The target is a DUF3227 domain-containing protein, or possibly one domain of it: MRDEPTGVFDQALVDSVSAALDALGPTVKESIFLLLQRRNSISPDQIPKLVGEFVKALQDVLGPTARVVEKLIIAGLIARKQVPANIAQGRSLLEVVGAVRMSQISQS

The starting binder is an antibody Fv: VH: QVQLQQSGPRLVRPSQTLSLTCAISGDSITNGNYEWSWIRQSPSRGLEWLGRTAYYGKWFNKYAVSVESRITVNPDTSRNQFTLQLNSVTPEDTALYYCARGGYPGIGPDAMDYWGQGTLVTVSS VL: QSALTQPASVSGSPGQSITISCTGTSSDIGRYNYVHWYQQHPDKAPKVLLYEVSKRPSGVSSRFSGSKSGNTASLTISGLQAEDQADYHCQSPTSSGRLVFGGGTKLTVL

Residues are numbered sequentially along each chain, not by an antibody scheme, and binder residues are marked VH or VL. The structures and binding effects described here may be plausible, but all are computed rather than measured.

The site is largely helical, with adjoining loops. VH CDR-H2 lies along the target helix that runs through L94, E95, G98, A99, R101 and M102, while CDR-H1 and CDR-H3 meet the target around L50 to E53. VL CDR-L1 reaches target T6 and D10, and CDR-L2 lies near target K49. Each candidate makes one substitution in the running best, initially the starting design, and is compared with it.

Is it true that P to I at VH position 105 leaves predicted binding unaffected?

Result: No, predicted binding drops. VH P105, in CDR-H3, rests against target L50. The isoleucine variant cannot be placed reliably on the target, so its contacts are unknown. A bulky, branched side chain may be hard to fit at this point in the loop. The starting design stays.

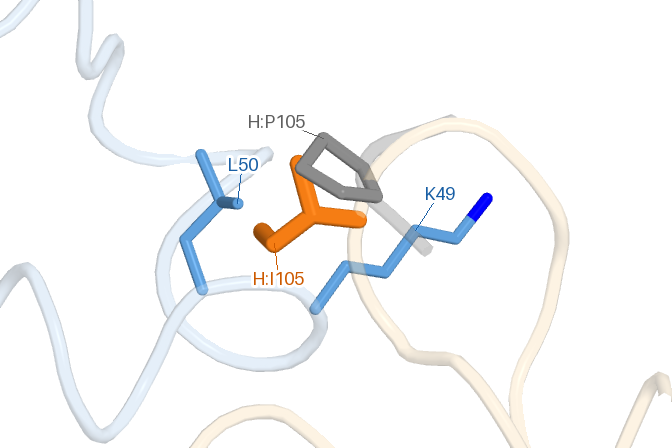
P (gray) to I (orange) at VH position 105 is overlaid on the earlier pose, with target K49 and L50 in blue. Here and below, any dashes link polar atoms that lie close in one sampled model; the text follows the consensus of the predictions, so the two can differ.

Is predicted binding enhanced by Y to F at VH position 56?

Result: No, it is diminished. VH Y56, in CDR-H2, lies against target L94 and G98, and its backbone hydrogen-bonds to that of target E95. Phenylalanine keeps the ring but lacks the hydroxyl, which suggests that the polar tip matters. The variant has no dependable pose, and the known contacts do not explain the loss.

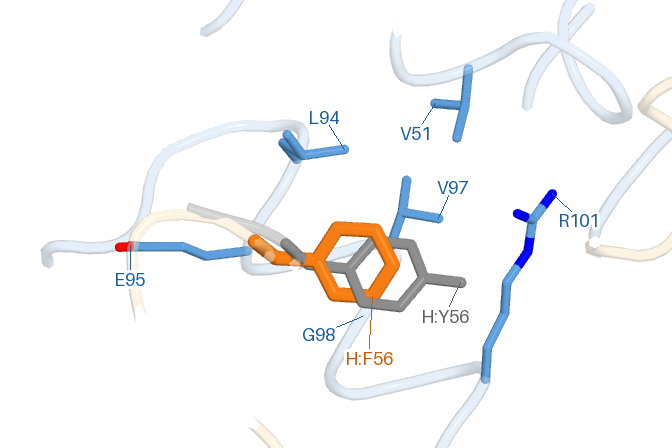
Y to F at VH position 56 is overlaid on the earlier pose, near target L94, E95, G98 and R101.

Does predicted binding rise after N to M at VH position 33?

Result: No, it falls. VH N33, in CDR-H1, touches target L50 and E53 and hydrogen-bonds to the E53 side chain and the backbone of target G52 and E53. Methionine's placement is uncertain, but its longer, nonpolar side chain is unlikely to replace those bonds.

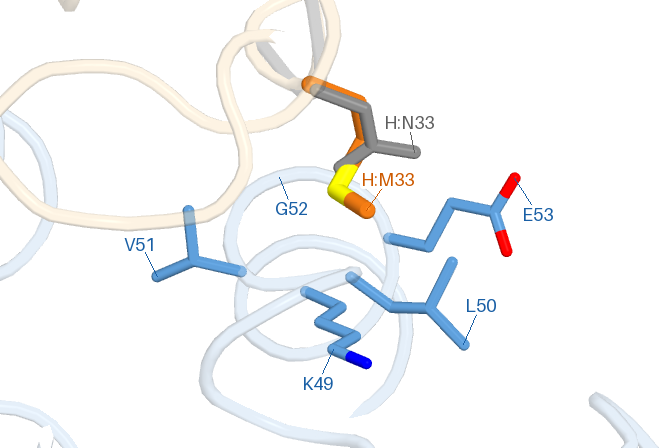
N to M at VH position 33 is overlaid on the earlier pose, beside target L50, G52 and E53.

Would K to H at VH position 58 leave modelled binding unaffected?

Result: No, modelled binding drops. VH K58, in CDR-H2, contacts target E95 but also sits near the positive target R91. Shorter, mostly neutral histidine might ease that repulsion while giving up a more useful contact with acidic E95. With no trustworthy pose for the variant, this remains an inference.

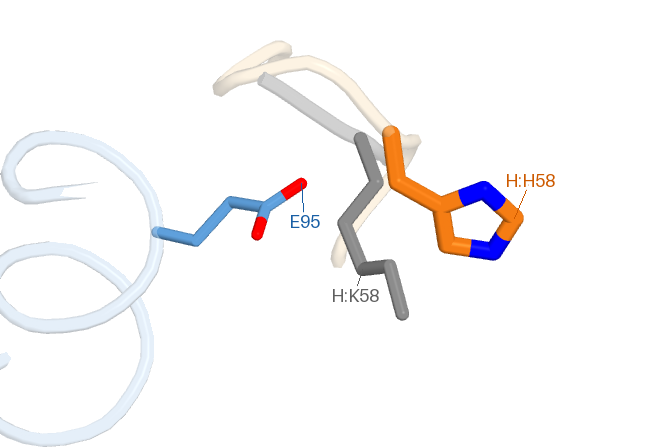
K to H at VH position 58 is overlaid on the earlier pose, beside target E95.

Is binding predicted to be enhanced by R to Q at VL position 31?

Result: No, it is predicted to be diminished. VL R31, in CDR-L1, only grazes target P5 and S106, and the glutamine variant has no well-defined position on the target. Such light contacts do not account for the result.

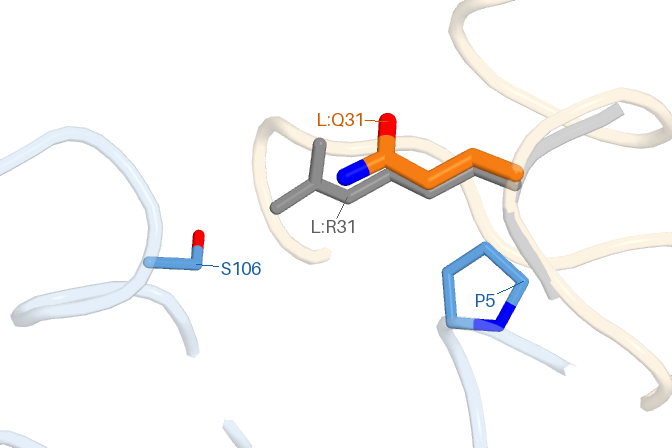
R to Q at VL position 31 is overlaid on the earlier pose, near target P5 and S106.

Can you determine whether computed binding rises after Y to W at VH position 56?

Result: Computed binding falls. Tryptophan brings a larger ring to where tyrosine meets target L94 and G98, and its own contacts cannot be established. Since both a smaller and a larger aromatic fare worse, the position seems to suit tyrosine's particular shape and hydroxyl.

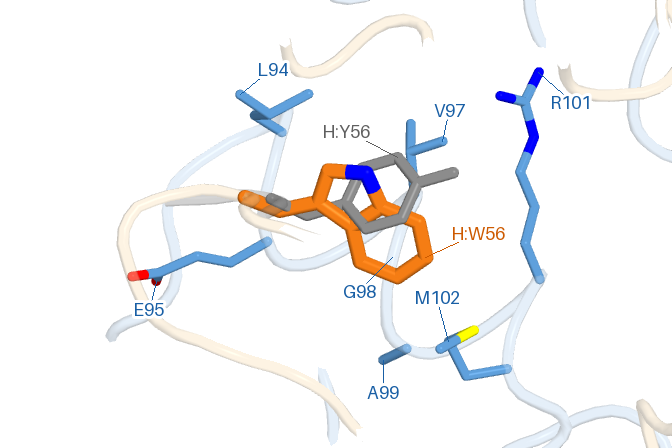
Y to W at VH position 56 is overlaid on the earlier pose, among target L94, G98, R101 and M102.

Is it true that Y to R at VL position 34 leaves expected binding unaffected?

Result: No, expected binding drops. VL Y34, in CDR-L1, sits against target T6 and hydrogen-bonds to target D10. Arginine could in principle pair with that aspartate, but no reliable arrangement emerges. An opposite charge is apparently no substitute for a ring that supplies both packing and a well-placed hydroxyl.

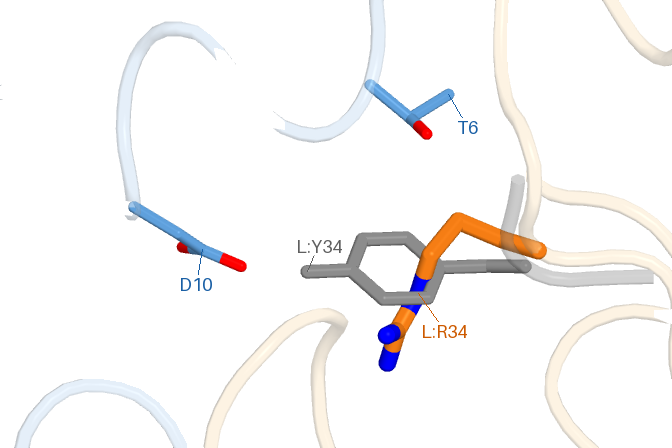
Y to R at VL position 34 is overlaid on the earlier pose, beside target T6 and D10.

Is modelled binding enhanced by R to V at VL position 31?

Result: No, it is diminished. Short, nonpolar valine replaces the arginine that brushes target P5 and S106, and the variant's placement is unresolved. Glutamine and valine both give up length and positive charge, so either property may matter, though the contacts do not show why. The starting design remains the running best.

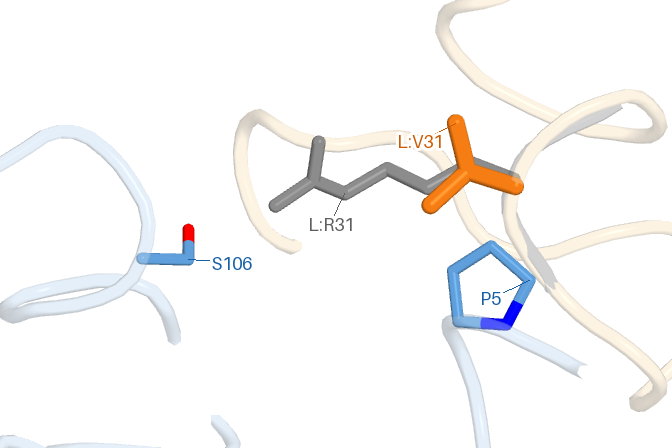
R to V at VL position 31 is overlaid on the earlier pose, near target P5 and S106.

Does predicted binding rise after P to G at VH position 105?

Result: Yes, it rises greatly. Proline's contact with target L50 gives way to a hydrogen bond between the backbones of VH G105 and target K49. Elsewhere, VH Y56 gains a contact with target R101. Glycine has a backbone NH that proline lacks, but so does isoleucine, which fares worse. Small size or backbone flexibility is therefore the likelier explanation, letting the loop settle against the target. This candidate becomes the running best.

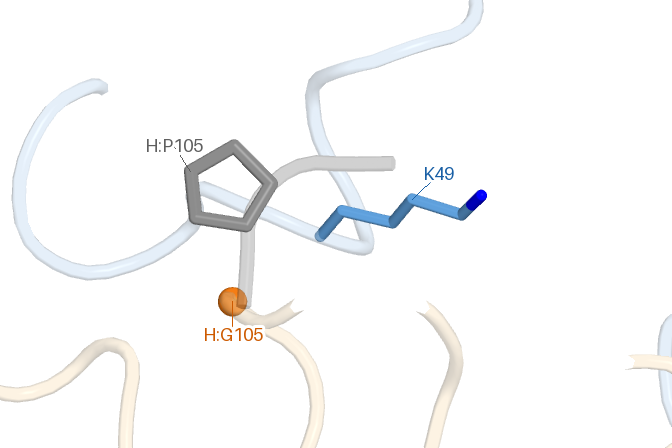
P to G at VH position 105 appears beside target K49, with the earlier binder overlaid on the variant's pose.

Would N to K at VL position 33 leave computed binding unaffected?

Result: Yes, computed binding is essentially unaffected. In the running best, VL N33 in CDR-L1 only skims target D3, P5 and T6. Lysine lies against target E4, and VL R31 gains a contact with target P5. Extra contact with this N-terminal loop seems to bring little net benefit, and the substitution is not carried forward.

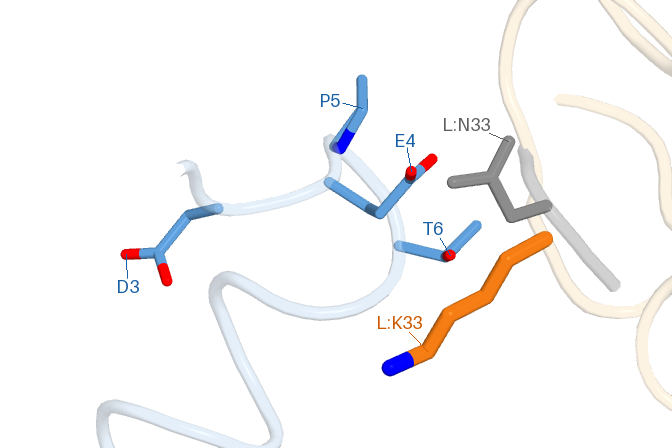
N to K at VL position 33 is shown with target D3, E4, P5 and T6.

Is predicted binding enhanced by G to T at VH position 32?

Result: Yes, it is enhanced. VH G32, in CDR-H1, makes only glancing contact with target V51 and G52, whereas threonine reaches target L94. Meanwhile, VH N33 loses its hydrogen bonds to the backbone of target G52 and E53, and VL Y32 loses contact with target T6. The new packing against leucine plausibly outweighs these losses. VH T32 joins VH G105 in the running best.

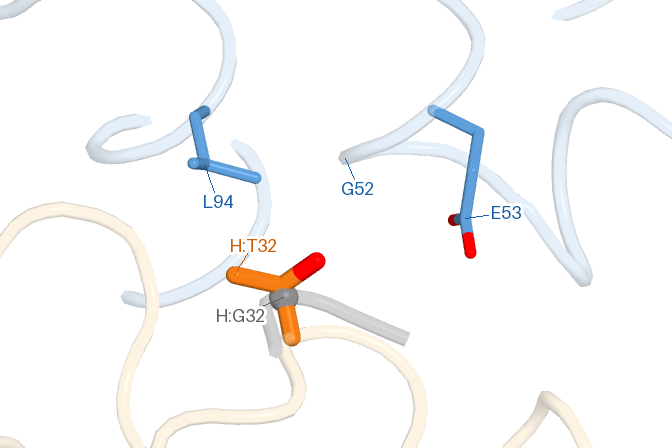
G to T at VH position 32 is shown with target G52, E53 and L94.

Can you determine whether modelled binding rises after F to N at VH position 60?

Result: Modelled binding falls sharply. VH F60, in CDR-H2, covers target E95, G98, A99 and M102. Small glycine and alanine residues leave a shallow surface on a helix that suits a broad, nonpolar ring. Small, polar asparagine probably cannot cover it, although the variant's pose is too uncertain to show this. Phenylalanine stays.

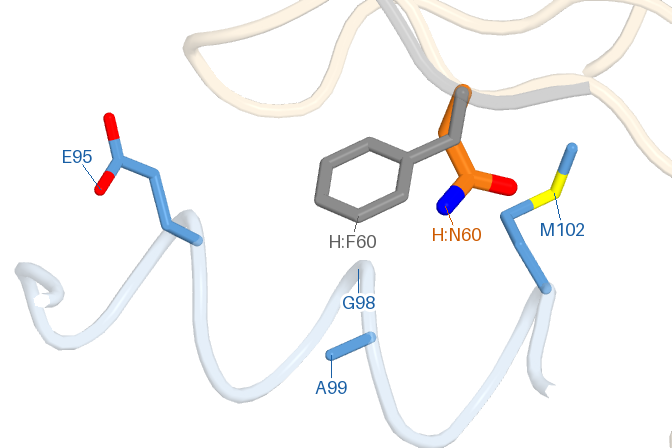
F to N at VH position 60 is overlaid on the earlier pose, against target E95, G98, A99 and M102.

Is it true that N to D at VH position 33 leaves predicted binding unaffected?

Result: No, predicted binding drops. VH N33 now touches target L50 and hydrogen-bonds to target E53. Aspartate still contacts E53, but loses that bond and the L50 contact, and brings negative charges together. Neither aspartate nor methionine ordinarily donates a side-chain hydrogen bond, which may explain why both trail asparagine.

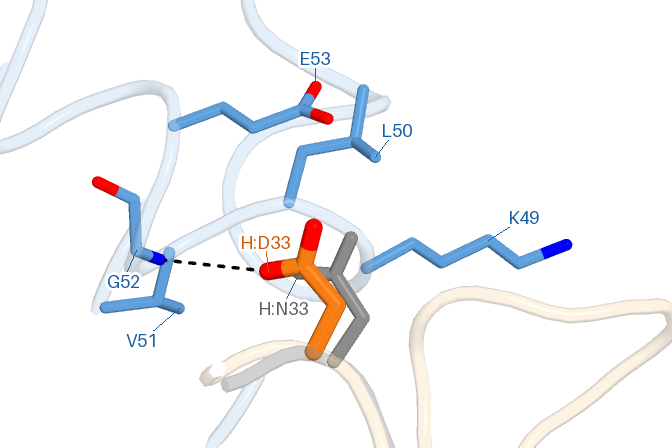
N to D at VH position 33 is shown with target L50, G52 and E53.

Is expected binding enhanced by K to R at VH position 58?

Result: No, it is essentially unaltered. Like lysine, arginine leans on target E95 and lies near the like charge of target R91. Together with the histidine result, this suggests a preference for a long, positive side chain of either kind. The running best keeps lysine.

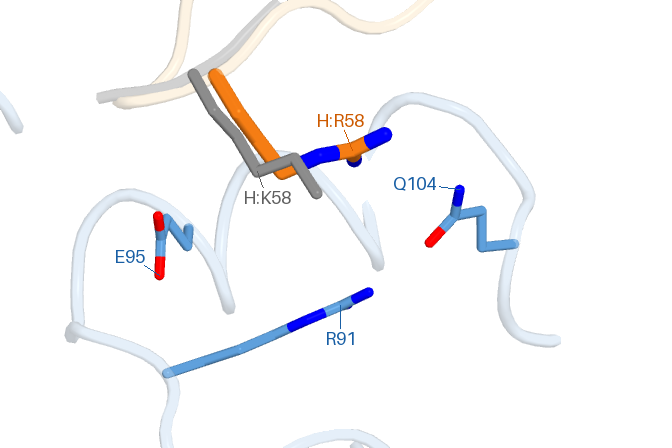
K to R at VH position 58 is shown with target R91, E95 and Q104.

Does computed binding rise after Y to D at VH position 104?

Result: No, it falls steeply. VH Y104, in CDR-H3, nestles against target K49 and R101. Aspartate might seem a natural partner for these positive residues, yet the variant cannot be positioned with confidence. Lysine and arginine also have long hydrocarbon stems, and the ring's packing probably offers more than a short acid can. Tyrosine stays.

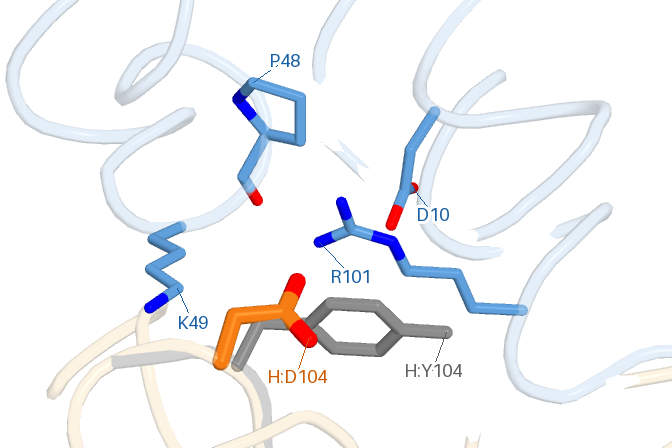
Y to D at VH position 104 is overlaid on the earlier pose, among target D10, P48, K49 and R101.

The best design in the series carries P to G at VH position 105 and G to T at VH position 32. It is predicted to bind far better than the start, with moderate confidence in its modelled interface.

Its sequence is: VH: QVQLQQSGPRLVRPSQTLSLTCAISGDSITNTNYEWSWIRQSPSRGLEWLGRTAYYGKWFNKYAVSVESRITVNPDTSRNQFTLQLNSVTPEDTALYYCARGGYGGIGPDAMDYWGQGTLVTVSS VL: QSALTQPASVSGSPGQSITISCTGTSSDIGRYNYVHWYQQHPDKAPKVLLYEVSKRPSGVSSRFSGSKSGNTASLTISGLQAEDQADYHCQSPTSSGRLVFGGGTKLTVL

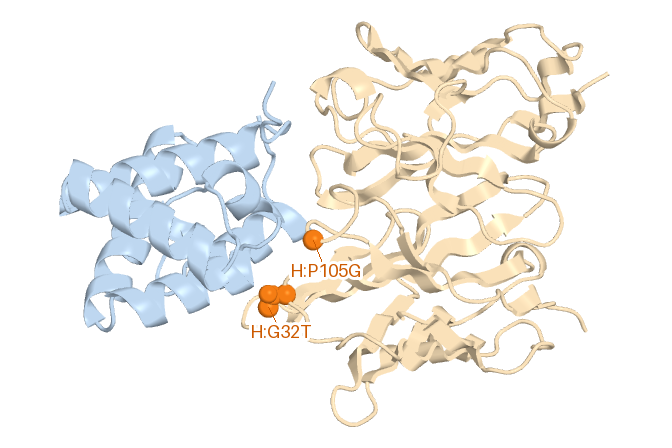
The whole final complex shows the target in pale blue, the binder in pale orange and the side chains that differ from the start as orange spheres.

The predictions favor a binder that covers the target helix from L94 to M102 with aromatic rings, namely tyrosine at VH 56 and phenylalanine at VH 60. Beside them, they favor threonine at VH 32 against target L94, and lysine or arginine at VH 58 against target E95. VH R52, A54 and K62 also contact target M102, though no candidate tests them.

In CDR-H3, the predictions favor tyrosine at VH 104 against target K49 and R101, followed by a small, flexible glycine at VH 105. The preferred polar contacts are hydrogen bonds from neutral side chains to target acids: VH N33 to E53 and VL Y34 to D10. Arginine is preferred at VL 31, where it hydrogen-bonds to the backbone of target Q107 in the final model, while VL 33 accepts asparagine or lysine.

The predictions argue against proline or isoleucine at VH 105, methionine or aspartate at VH 33, phenylalanine or tryptophan at VH 56, histidine at VH 58, and glutamine or valine at VL 31. Above all, they disfavor trading an interface ring for a small polar or charged side chain, even when an opposite charge lies nearby on the target.